# A nanobody and a Pseudomonas Hpt domain

Target, an Hpt domain-containing protein from Pseudomonas: MAGDIDLTSLEQLSRGDTASLQSLLQDLAASNEQDMARLMQLFTQHDVTGLADLAHRVKGGARIIKAQRLIQACEALESACAGLNSAVLTEAVDGLQQAMEQLEQQLAVNLI

Starting binder, a nanobody (VHH) of 118 residues: EVQLVESGGGLVQAGGSLRLSCAASGSIDIILLSRWYRQAPGKQRELVASIFPSGSTLYVDSVKGRFTISRDNAENTLYLQMNSLKPEDTAVYYCWDLIVGPDTGRYWGQGTQVTVSS

Predicted structure:
């Protein structure tokens, strides 16, 4: 199964330079790792406002790299945070964690 | 303070096996992502294997089928089972963890030497 991001889009952002692409991939992986950790901190704390803020910020970055599964998971979490159903919230957090894992796997395969 | 300590390295003949361990100690709530890296003399550090919260694993092509990453969450210990070792596997092996706790972040071990002789 192909990964969530389009490597062509990343190559355009790096202007085709291999060293710049590697640096961009490293930065994306570091950001994704920080976001994975932050998501679990906020969920453990039951910080619904923080979860919505994180989802909004992650979505912004996901749109730049055209990570559609990540975008959709962020939107689901934002929607769940606006509601008051704890089961829907838990499902949305799980979905975002899964999308972040998939992105991390794709980034790791493309890093040396 | 979180610390990662590798063990299990040593000298082994080609075709042999080694099992590396990485014990995480300190104030840890969750270990989210774990990896093994290695660095051969004169070369850049390279990813060897990853294990995710889901249990999914990822291996670099050169070790697929020979190496197995696993984690014991109850003991906060990461393992690398290395079979069919080759001289090309000679390196210092480092563990790496993404940890959630009072000091959330990424942590590195100090490394353990693996030497594979012909």
């Amino acid at each position: 199964m192909a990964g969530d991001i389009d490597l062509t889009s990343l190559e355009q952002l790096s202007r085709g330079d291999t060293a710049s692409l590697q640096s961009l991939l490293q930065d994306l992986a570091a950001s994704n790792e920080q976001d994975m950790a932050r998501l679990m901190q906020l969920f453990t704390q039951h910080d619904v406002t923080g979860l919505a803020d994180l989802a909004h910020r992650v979505k912004g970055g996901a749109r730049i790299i055209k990570a559609q599964r990540l975008i959709q998971a962020c939107e689901a979490l934002e929607s769940a945070c606006a509601g008051l159903n704890s089961a829907v919230l838990t499902e949305a957090v799980d979905g975002l964690q899964q999308a972040m894992e998939q992105l991390e796997q794709q980034l790791a395969v493309n890093l040396i | 303070e979180v610390q990662l300590v590798e063990s299990g390295g040593g000298l082994v003949q080609a075709g042999g096996s080694l099992r590396l361990s990485c014990a995480a100690s300190g104030s840890i709530d969750i270990i989210l992502l774990s990896r093994w890296y290695r660095q051969a003399p004169g070369k850049q550090r390279e990813l060897v294997a990853s294990i995710f919260p889901s249990g999914s694993t990822l291996y670099v092509d050169s070790v697929k089928g020979r190496f197995t990453i696993s984690r014991d969450n109850a003991e906060n210990t990461l393992y690398l089972q290395m079979n069919s070792l080759k001289p090309e596997d000679t390196a210092v092996y480092y563990c790496w963890d993404l940890i959630v706790g009072p000091d959330t972040g990424r942590y590195w071990g100090q490394g353990t030497q693996v030497t594979v002789s012909s």

The site lies across two helical stretches of the target, one presenting Glu33, Ala37, Met40 and Gln41, the other Glu101, Glu104, Gln105 and Val109. The binder meets them with its three binding loops, CDR1, CDR2 and CDR3. Residues are numbered sequentially along each chain, without an antibody numbering scheme.

All structures and outcomes here are computed predictions, and none comes from an experiment. Each variant is made from, and compared with, the best design so far, called the reference.

## The target's glutamates and the loops facing them

The binder's Ser54 in CDR2 hydrogen-bonds to target Glu101, and its Thr104 in CDR3 rests against and hydrogen-bonds to target Gln41. After S54D and T104V, does it bind more or less avidly?

Far less avidly, the prediction says, and no reliable bound pose emerges. Aspartate would put a negative charge beside a glutamate, while valine has threonine's shape without its hydroxyl. Either could be responsible.

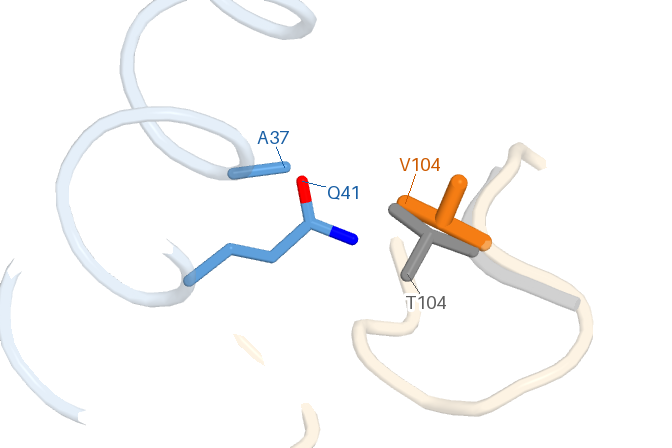
T104V is overlaid on the reference pose near target Ala37 and Gln41, with the old side chain gray, the new one orange and target residues blue. Each close-up shows one of several predicted models, with close polar atoms joined by dashes; only those that persist from model to model count as bonds in the text.

In CDR3, binder Leu98 lies against target Glu33. True or false: L98R, together with S54G at the serine bonded to target Glu101, makes a weaker binder?

True, it is predicted to be much weaker, and its placement is uncertain. Arginine near a glutamate looks attractive, but glycine removes the serine hydroxyl and may loosen CDR2. The two effects cannot be separated.

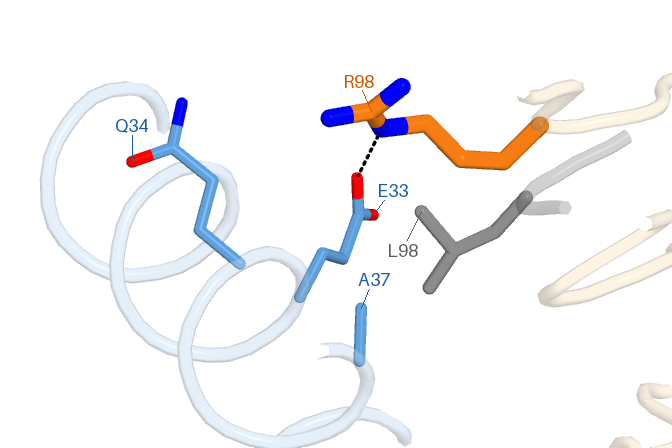
L98R is shown with target Glu33, Gln34 and Ala37.

Binder Arg35 in CDR1 forms salt bridges with target Glu33 and Glu104. Does R35N improve recognition of the target?

No, predicted recognition worsens sharply, leaving no trustworthy pose. Asparagine is short and neutral, so it probably lacks the reach and charge to link the acidic residues of the two helices.

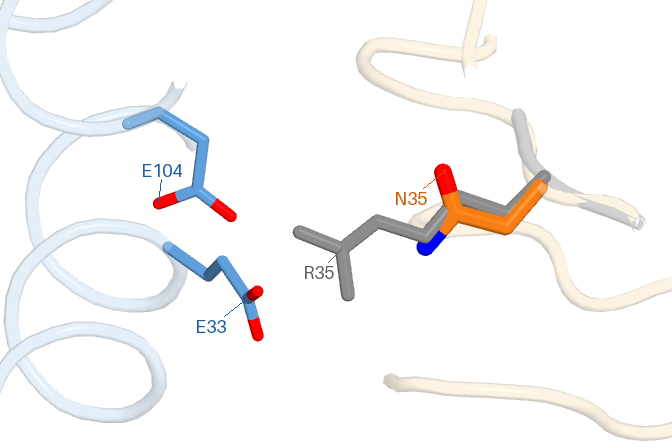
R35N is overlaid on the reference pose beside target Glu33 and Glu104.

Suppose I introduce L33P and R35L, replacing the binder leucine that touches target Glu104 and the arginine that bridges target Glu33 and Glu104. What happens to binding?

Predicted binding falls steeply, and the complex is no longer well defined. Leucine cannot form salt bridges, which fits the result with asparagine, though proline may also distort CDR1.

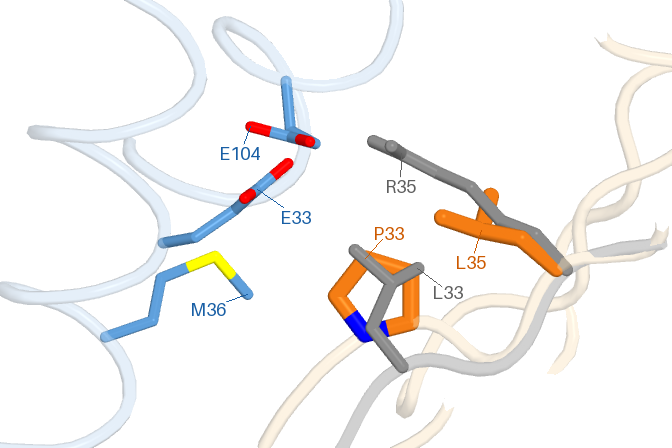
R35L and L33P are overlaid on the reference pose near target Glu33, Met36 and Glu104.

Do S54L and L98K, which change the serine bonded to target Glu101 and the leucine against target Glu33, make the binder stickier?

No, it is modelled as far less sticky, with no dependable pose. Leucine at binder position 54 trades a hydrogen bond for nonpolar bulk beside a charge. Lysine at 98 may add a cost or simply fail to compensate.

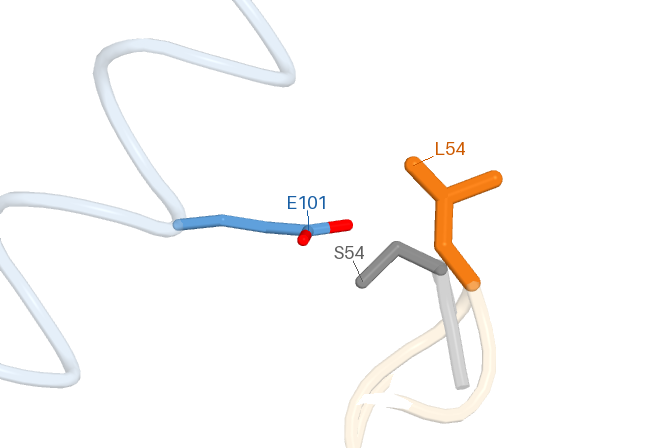
S54L is overlaid on the reference pose next to target Glu101.

R35F replaces the binder's bridge between target Glu33 and Glu104, and L98M replaces its leucine beside that same Glu33. Does this variant bind more or less avidly?

Much less avidly, by prediction, and where it sits is unclear. Methionine is a fairly mild substitute for leucine, so the lost charge at binder position 35 is the likelier cause, although this pair does not isolate it.

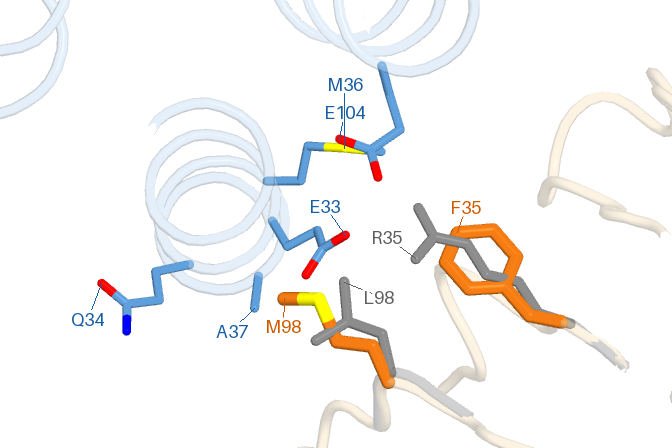
R35F and L98M are overlaid on the reference pose with target Glu33, Gln34, Met36, Ala37 and Glu104.

Binder Arg106 in CDR3 also forms a salt bridge with target Glu33. True or false: R106L makes a weaker binder?

True, the predicted loss is large, and no convincing pose remains. Binder Arg35 alone apparently cannot satisfy this acidic patch. The starting design is still the reference.

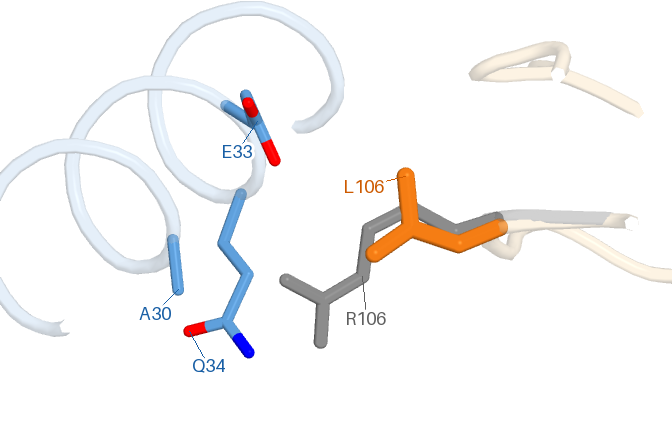
R106L is overlaid on the reference pose near target Ala30, Glu33 and Gln34.

## CDR2 and the target's C-terminal helix

Binder Phe52 lies across target Glu101, Glu104 and Gln105, while binder Leu58 touches target Val109. Do F52Y and L58Y improve recognition?

Yes, predicted recognition improves greatly, and this variant becomes the reference. Tyr52 keeps the same neighbours, while Tyr58 covers target Ala108 as well as Val109. Tyrosine's broad ring and polar tip plausibly suit a helix that mixes polar and nonpolar side chains, but neither mutation can be credited alone.

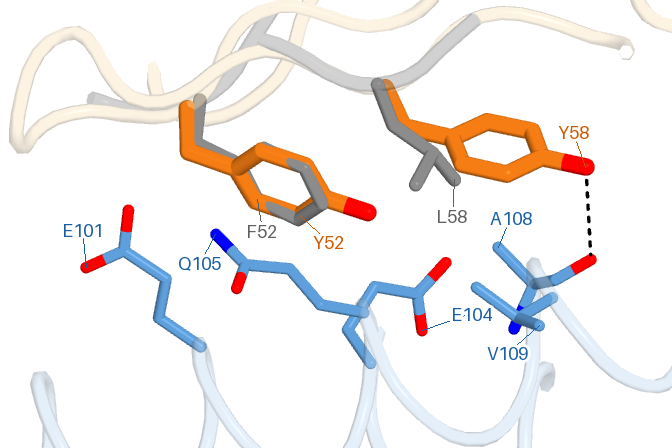
F52Y and L58Y are shown with target Glu101, Glu104, Gln105, Ala108 and Val109.

Binder Ser56 only grazes target Glu101 and Gln105. If I introduce S56K, what happens to binding?

It decreases greatly in the prediction. The lysine finds no salt bridge and merely brushes target Met1. Some contacts appear elsewhere, including binder Gln44 against target Ile112, but binder Ile30 leaves target Met40. These changes do not readily explain so large a loss.

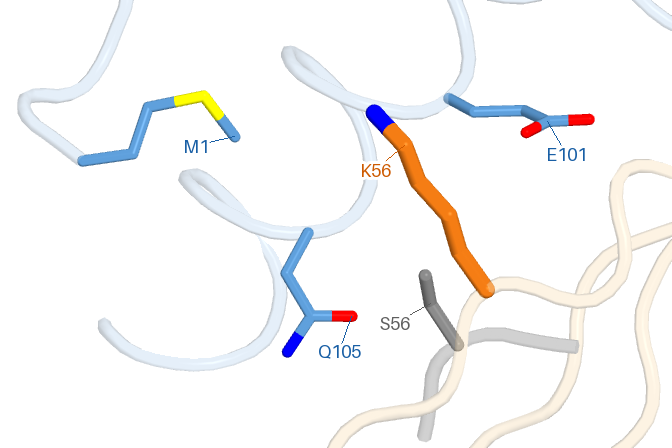
S56K is shown with target Met1, Glu101 and Gln105.

Binder Pro53 makes only glancing contact with target Gln97 and Glu101. Does P53S make the binder stickier?

No, it is predicted to be less sticky. Ser53 gains a hydrogen bond to target Gln97, and the binder's new tyrosines engage target Gln105 further. However, the backbone of binder Ser54 loses its bond to target Glu101, and binder Leu98 leaves target Ala37. Those losses may outweigh the gains.

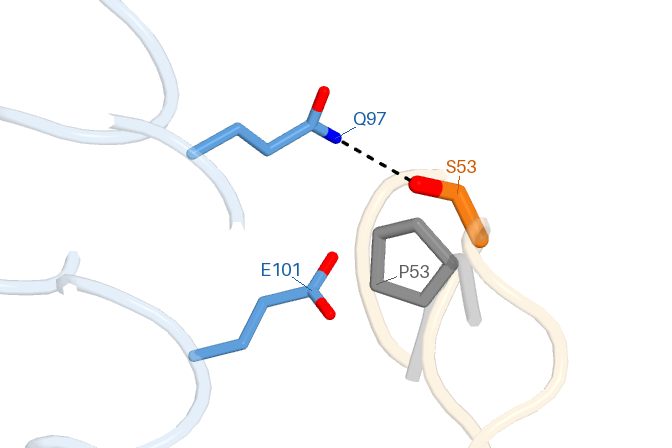
P53S is shown with target Gln97 and Glu101.

## CDR3 around target Glu33

In the reference, binder Leu98 touches target Glu33 and Ala37, while binder Arg106 pairs with that glutamate and hydrogen-bonds to the backbone of target Ala30. After L98R and R106Q, is binding more or less avid?

Less avid, according to the model. Arg98 forms a salt bridge with target Glu33, but Gln106 has no lasting contact and the pose shifts. Binder Arg35 loses its bridge to Glu33, and binder Ile30 and Leu32 come away from target Met40. A positive charge seems not to serve equally well from a different position.

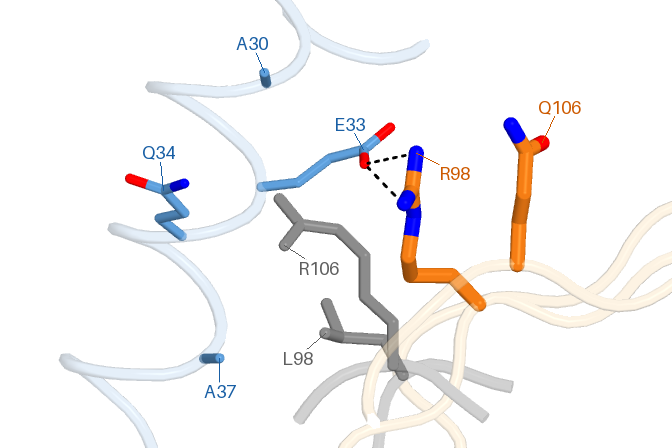
L98R and R106Q are shown with target Ala30, Glu33, Gln34 and Ala37.

True or false: R106Y, replacing the arginine that holds target Glu33 and the Ala30 backbone, makes a weaker binder?

True, it is computed to be far weaker and cannot be placed with confidence. Tyrosine can donate a hydrogen bond but carries no positive charge. As with leucine here, the missing salt bridge is the likely reason.

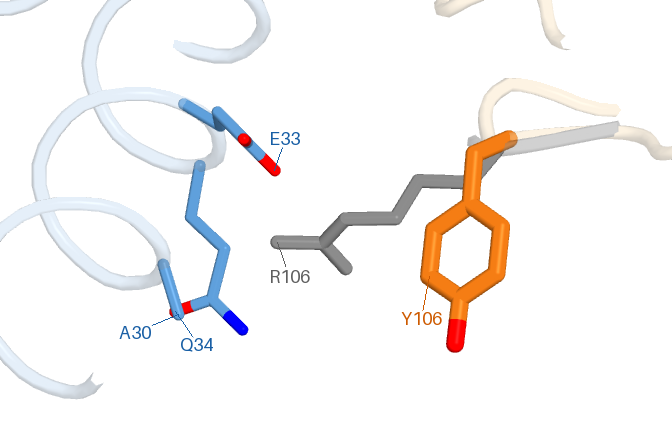
R106Y is overlaid on the reference pose near target Ala30, Glu33 and Gln34.

Binder Ser56 skims target Glu101 and Gln105, and binder Leu98 sits against target Glu33 and Ala37. Do S56Q and L98I improve recognition?

No, predicted recognition is much worse, with no reliable pose to inspect. Glutamine, like lysine earlier, lengthens the side chain at position 56, which may need to stay small. Isoleucine branches closer to the backbone than leucine and could also fit poorly.

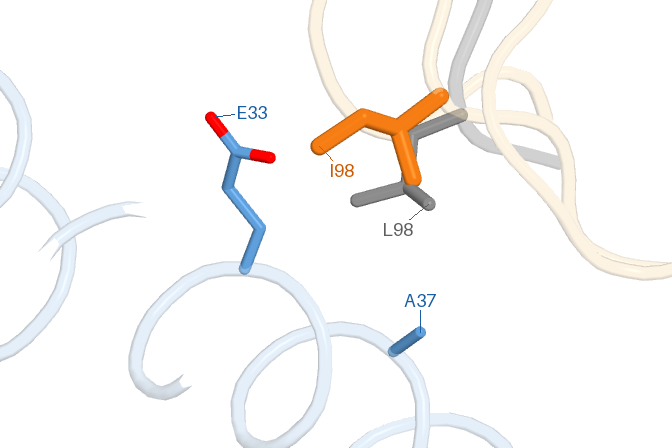
L98I is shown with target Glu33 and Ala37.

## Around target Gln97 and Met40

Suppose I introduce P53R, at the binder proline that lightly touches target Gln97 and Glu101. What happens to binding?

Predicted binding increases, and Arg53 joins the two tyrosines in the reference. It hydrogen-bonds to target Gln97, while binder Tyr58 gains contact with target Gln105. Both also happen with serine, so the difference may be that the longer arginine reaches Gln97 without costing binder Ser54 its backbone bond to target Glu101.

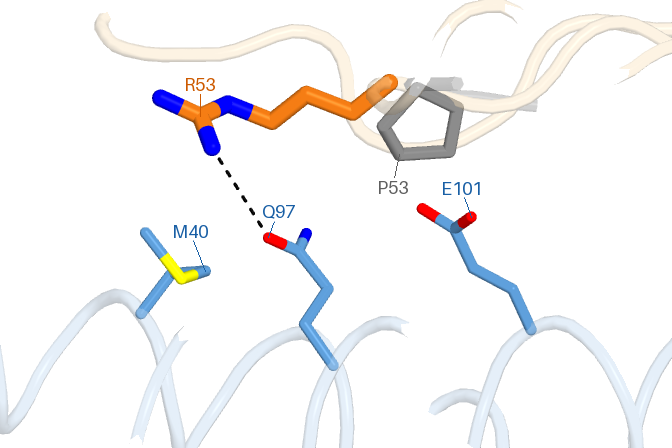
P53R is shown with target Met40, Gln97 and Glu101.

Binder Tyr52 now covers target Glu101, Glu104 and Gln105 and hydrogen-bonds to Glu104, while binder Arg53 bonds to target Gln97. Do Y52R and R53N make the binder stickier?

No, it is expected to be far less sticky. Arg52 forms a salt bridge with target Glu104, but Asn53 hardly reaches the target. Binder Ser54 loses its backbone bond to target Glu101, and binder Leu32 leaves target Met36. The new charge pair apparently cannot make up for losing the ring and the Gln97 bond together.

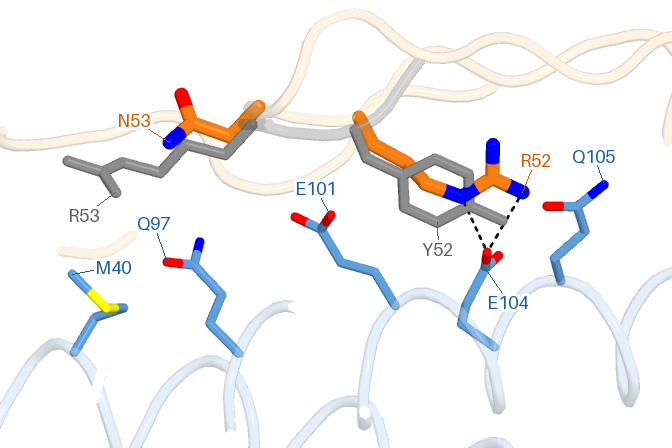
Y52R and R53N are shown with target Met40, Gln97, Glu101, Glu104 and Gln105.

Binder Val100 in CDR3 nestles against target Ala37 and Gln41. After V100Y, is binding more or less avid?

Less avid, the prediction suggests. Tyr100 touches target Met40 and Gln41 but not Ala37. Binder Leu47 gains contact with target Ala108, yet binder Thr104 loses its bond to Gln41 and binder Leu32 leaves target Met36. The ring is probably too bulky for the space valine fills.

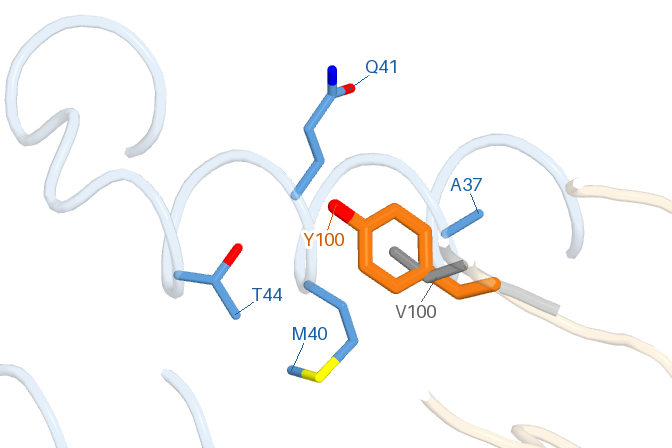
V100Y is shown with target Ala37, Met40, Gln41 and Thr44.

In CDR1, binder Leu32 rests on target Met36, Ala37 and Met40, and binder Arg35 bridges target Glu33 and Glu104. True or false: L32E with R35K makes a weaker binder?

False, it is predicted to be stronger, and both mutations are kept. Glu32 stays against target Met36 and adds a hydrogen bond to target Gln97, while Lys35 preserves the salt bridges. This suggests that position 35 needs a positive charge more than arginine itself, though the gain cannot be assigned to either mutation.

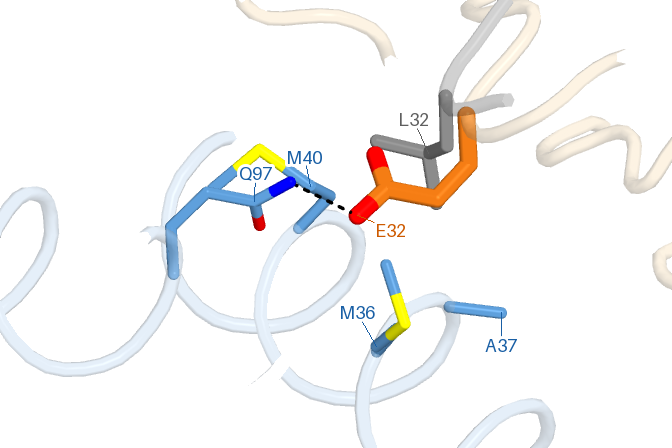
L32E is shown with target Met36, Ala37, Met40 and Gln97.

## The whole interface

The best design carries L32E, R35K, F52Y, P53R and L58Y. It is predicted to bind far better than the start, with a confidently modelled interface.

Its sequence is: EVQLVESGGGLVQAGGSLRLSCAASGSIDIIELSKWYRQAPGKQRELVASIYRSGSTYYVDSVKGRFTISRDNAENTLYLQMNSLKPEDTAVYYCWDLIVGPDTGRYWGQGTQVTVSS

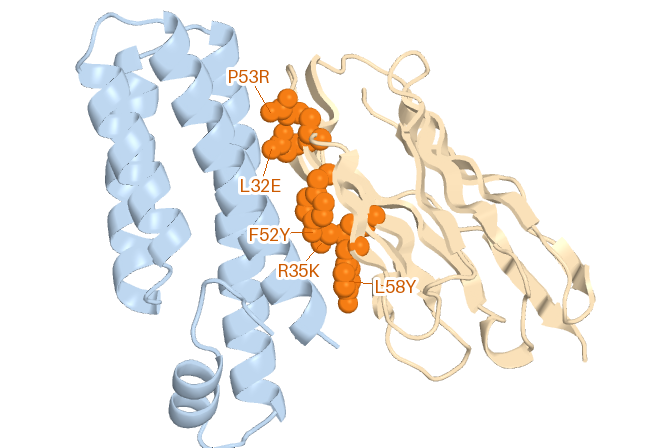
The final complex is shown with the target pale blue, the binder pale orange and the side chains that differ from the start as orange spheres.

What does this target want from a binder?

The predictions favor long, positive side chains at binder positions 35 and 106: lysine or arginine between target Glu33 and Glu104, and arginine reaching Glu33 and the Ala30 backbone. Along the target's C-terminal helix, they favor tyrosines at binder positions 52 and 58, tested as a pair, and a small hydrogen-bonding serine at 54. Compact, nonpolar Leu98 and Val100 suit the surface around target Ala37, with binder Trp96 against target Glu33 and binder Thr104 bonded to target Gln41.

Long, flexible side chains with polar ends are favored at binder positions 32 and 53. In the final model, Glu32 holds the hydrogen bond to target Gln97, while Arg53 lies against target Met40.

The predictions argue against neutral residues at binder positions 35 and 106, a bulky ring at 100 and, less certainly, longer side chains at 56 or replacements at 54 and 98. They also disfavor gaining a new hydrogen bond or salt bridge at the expense of the contacts around it.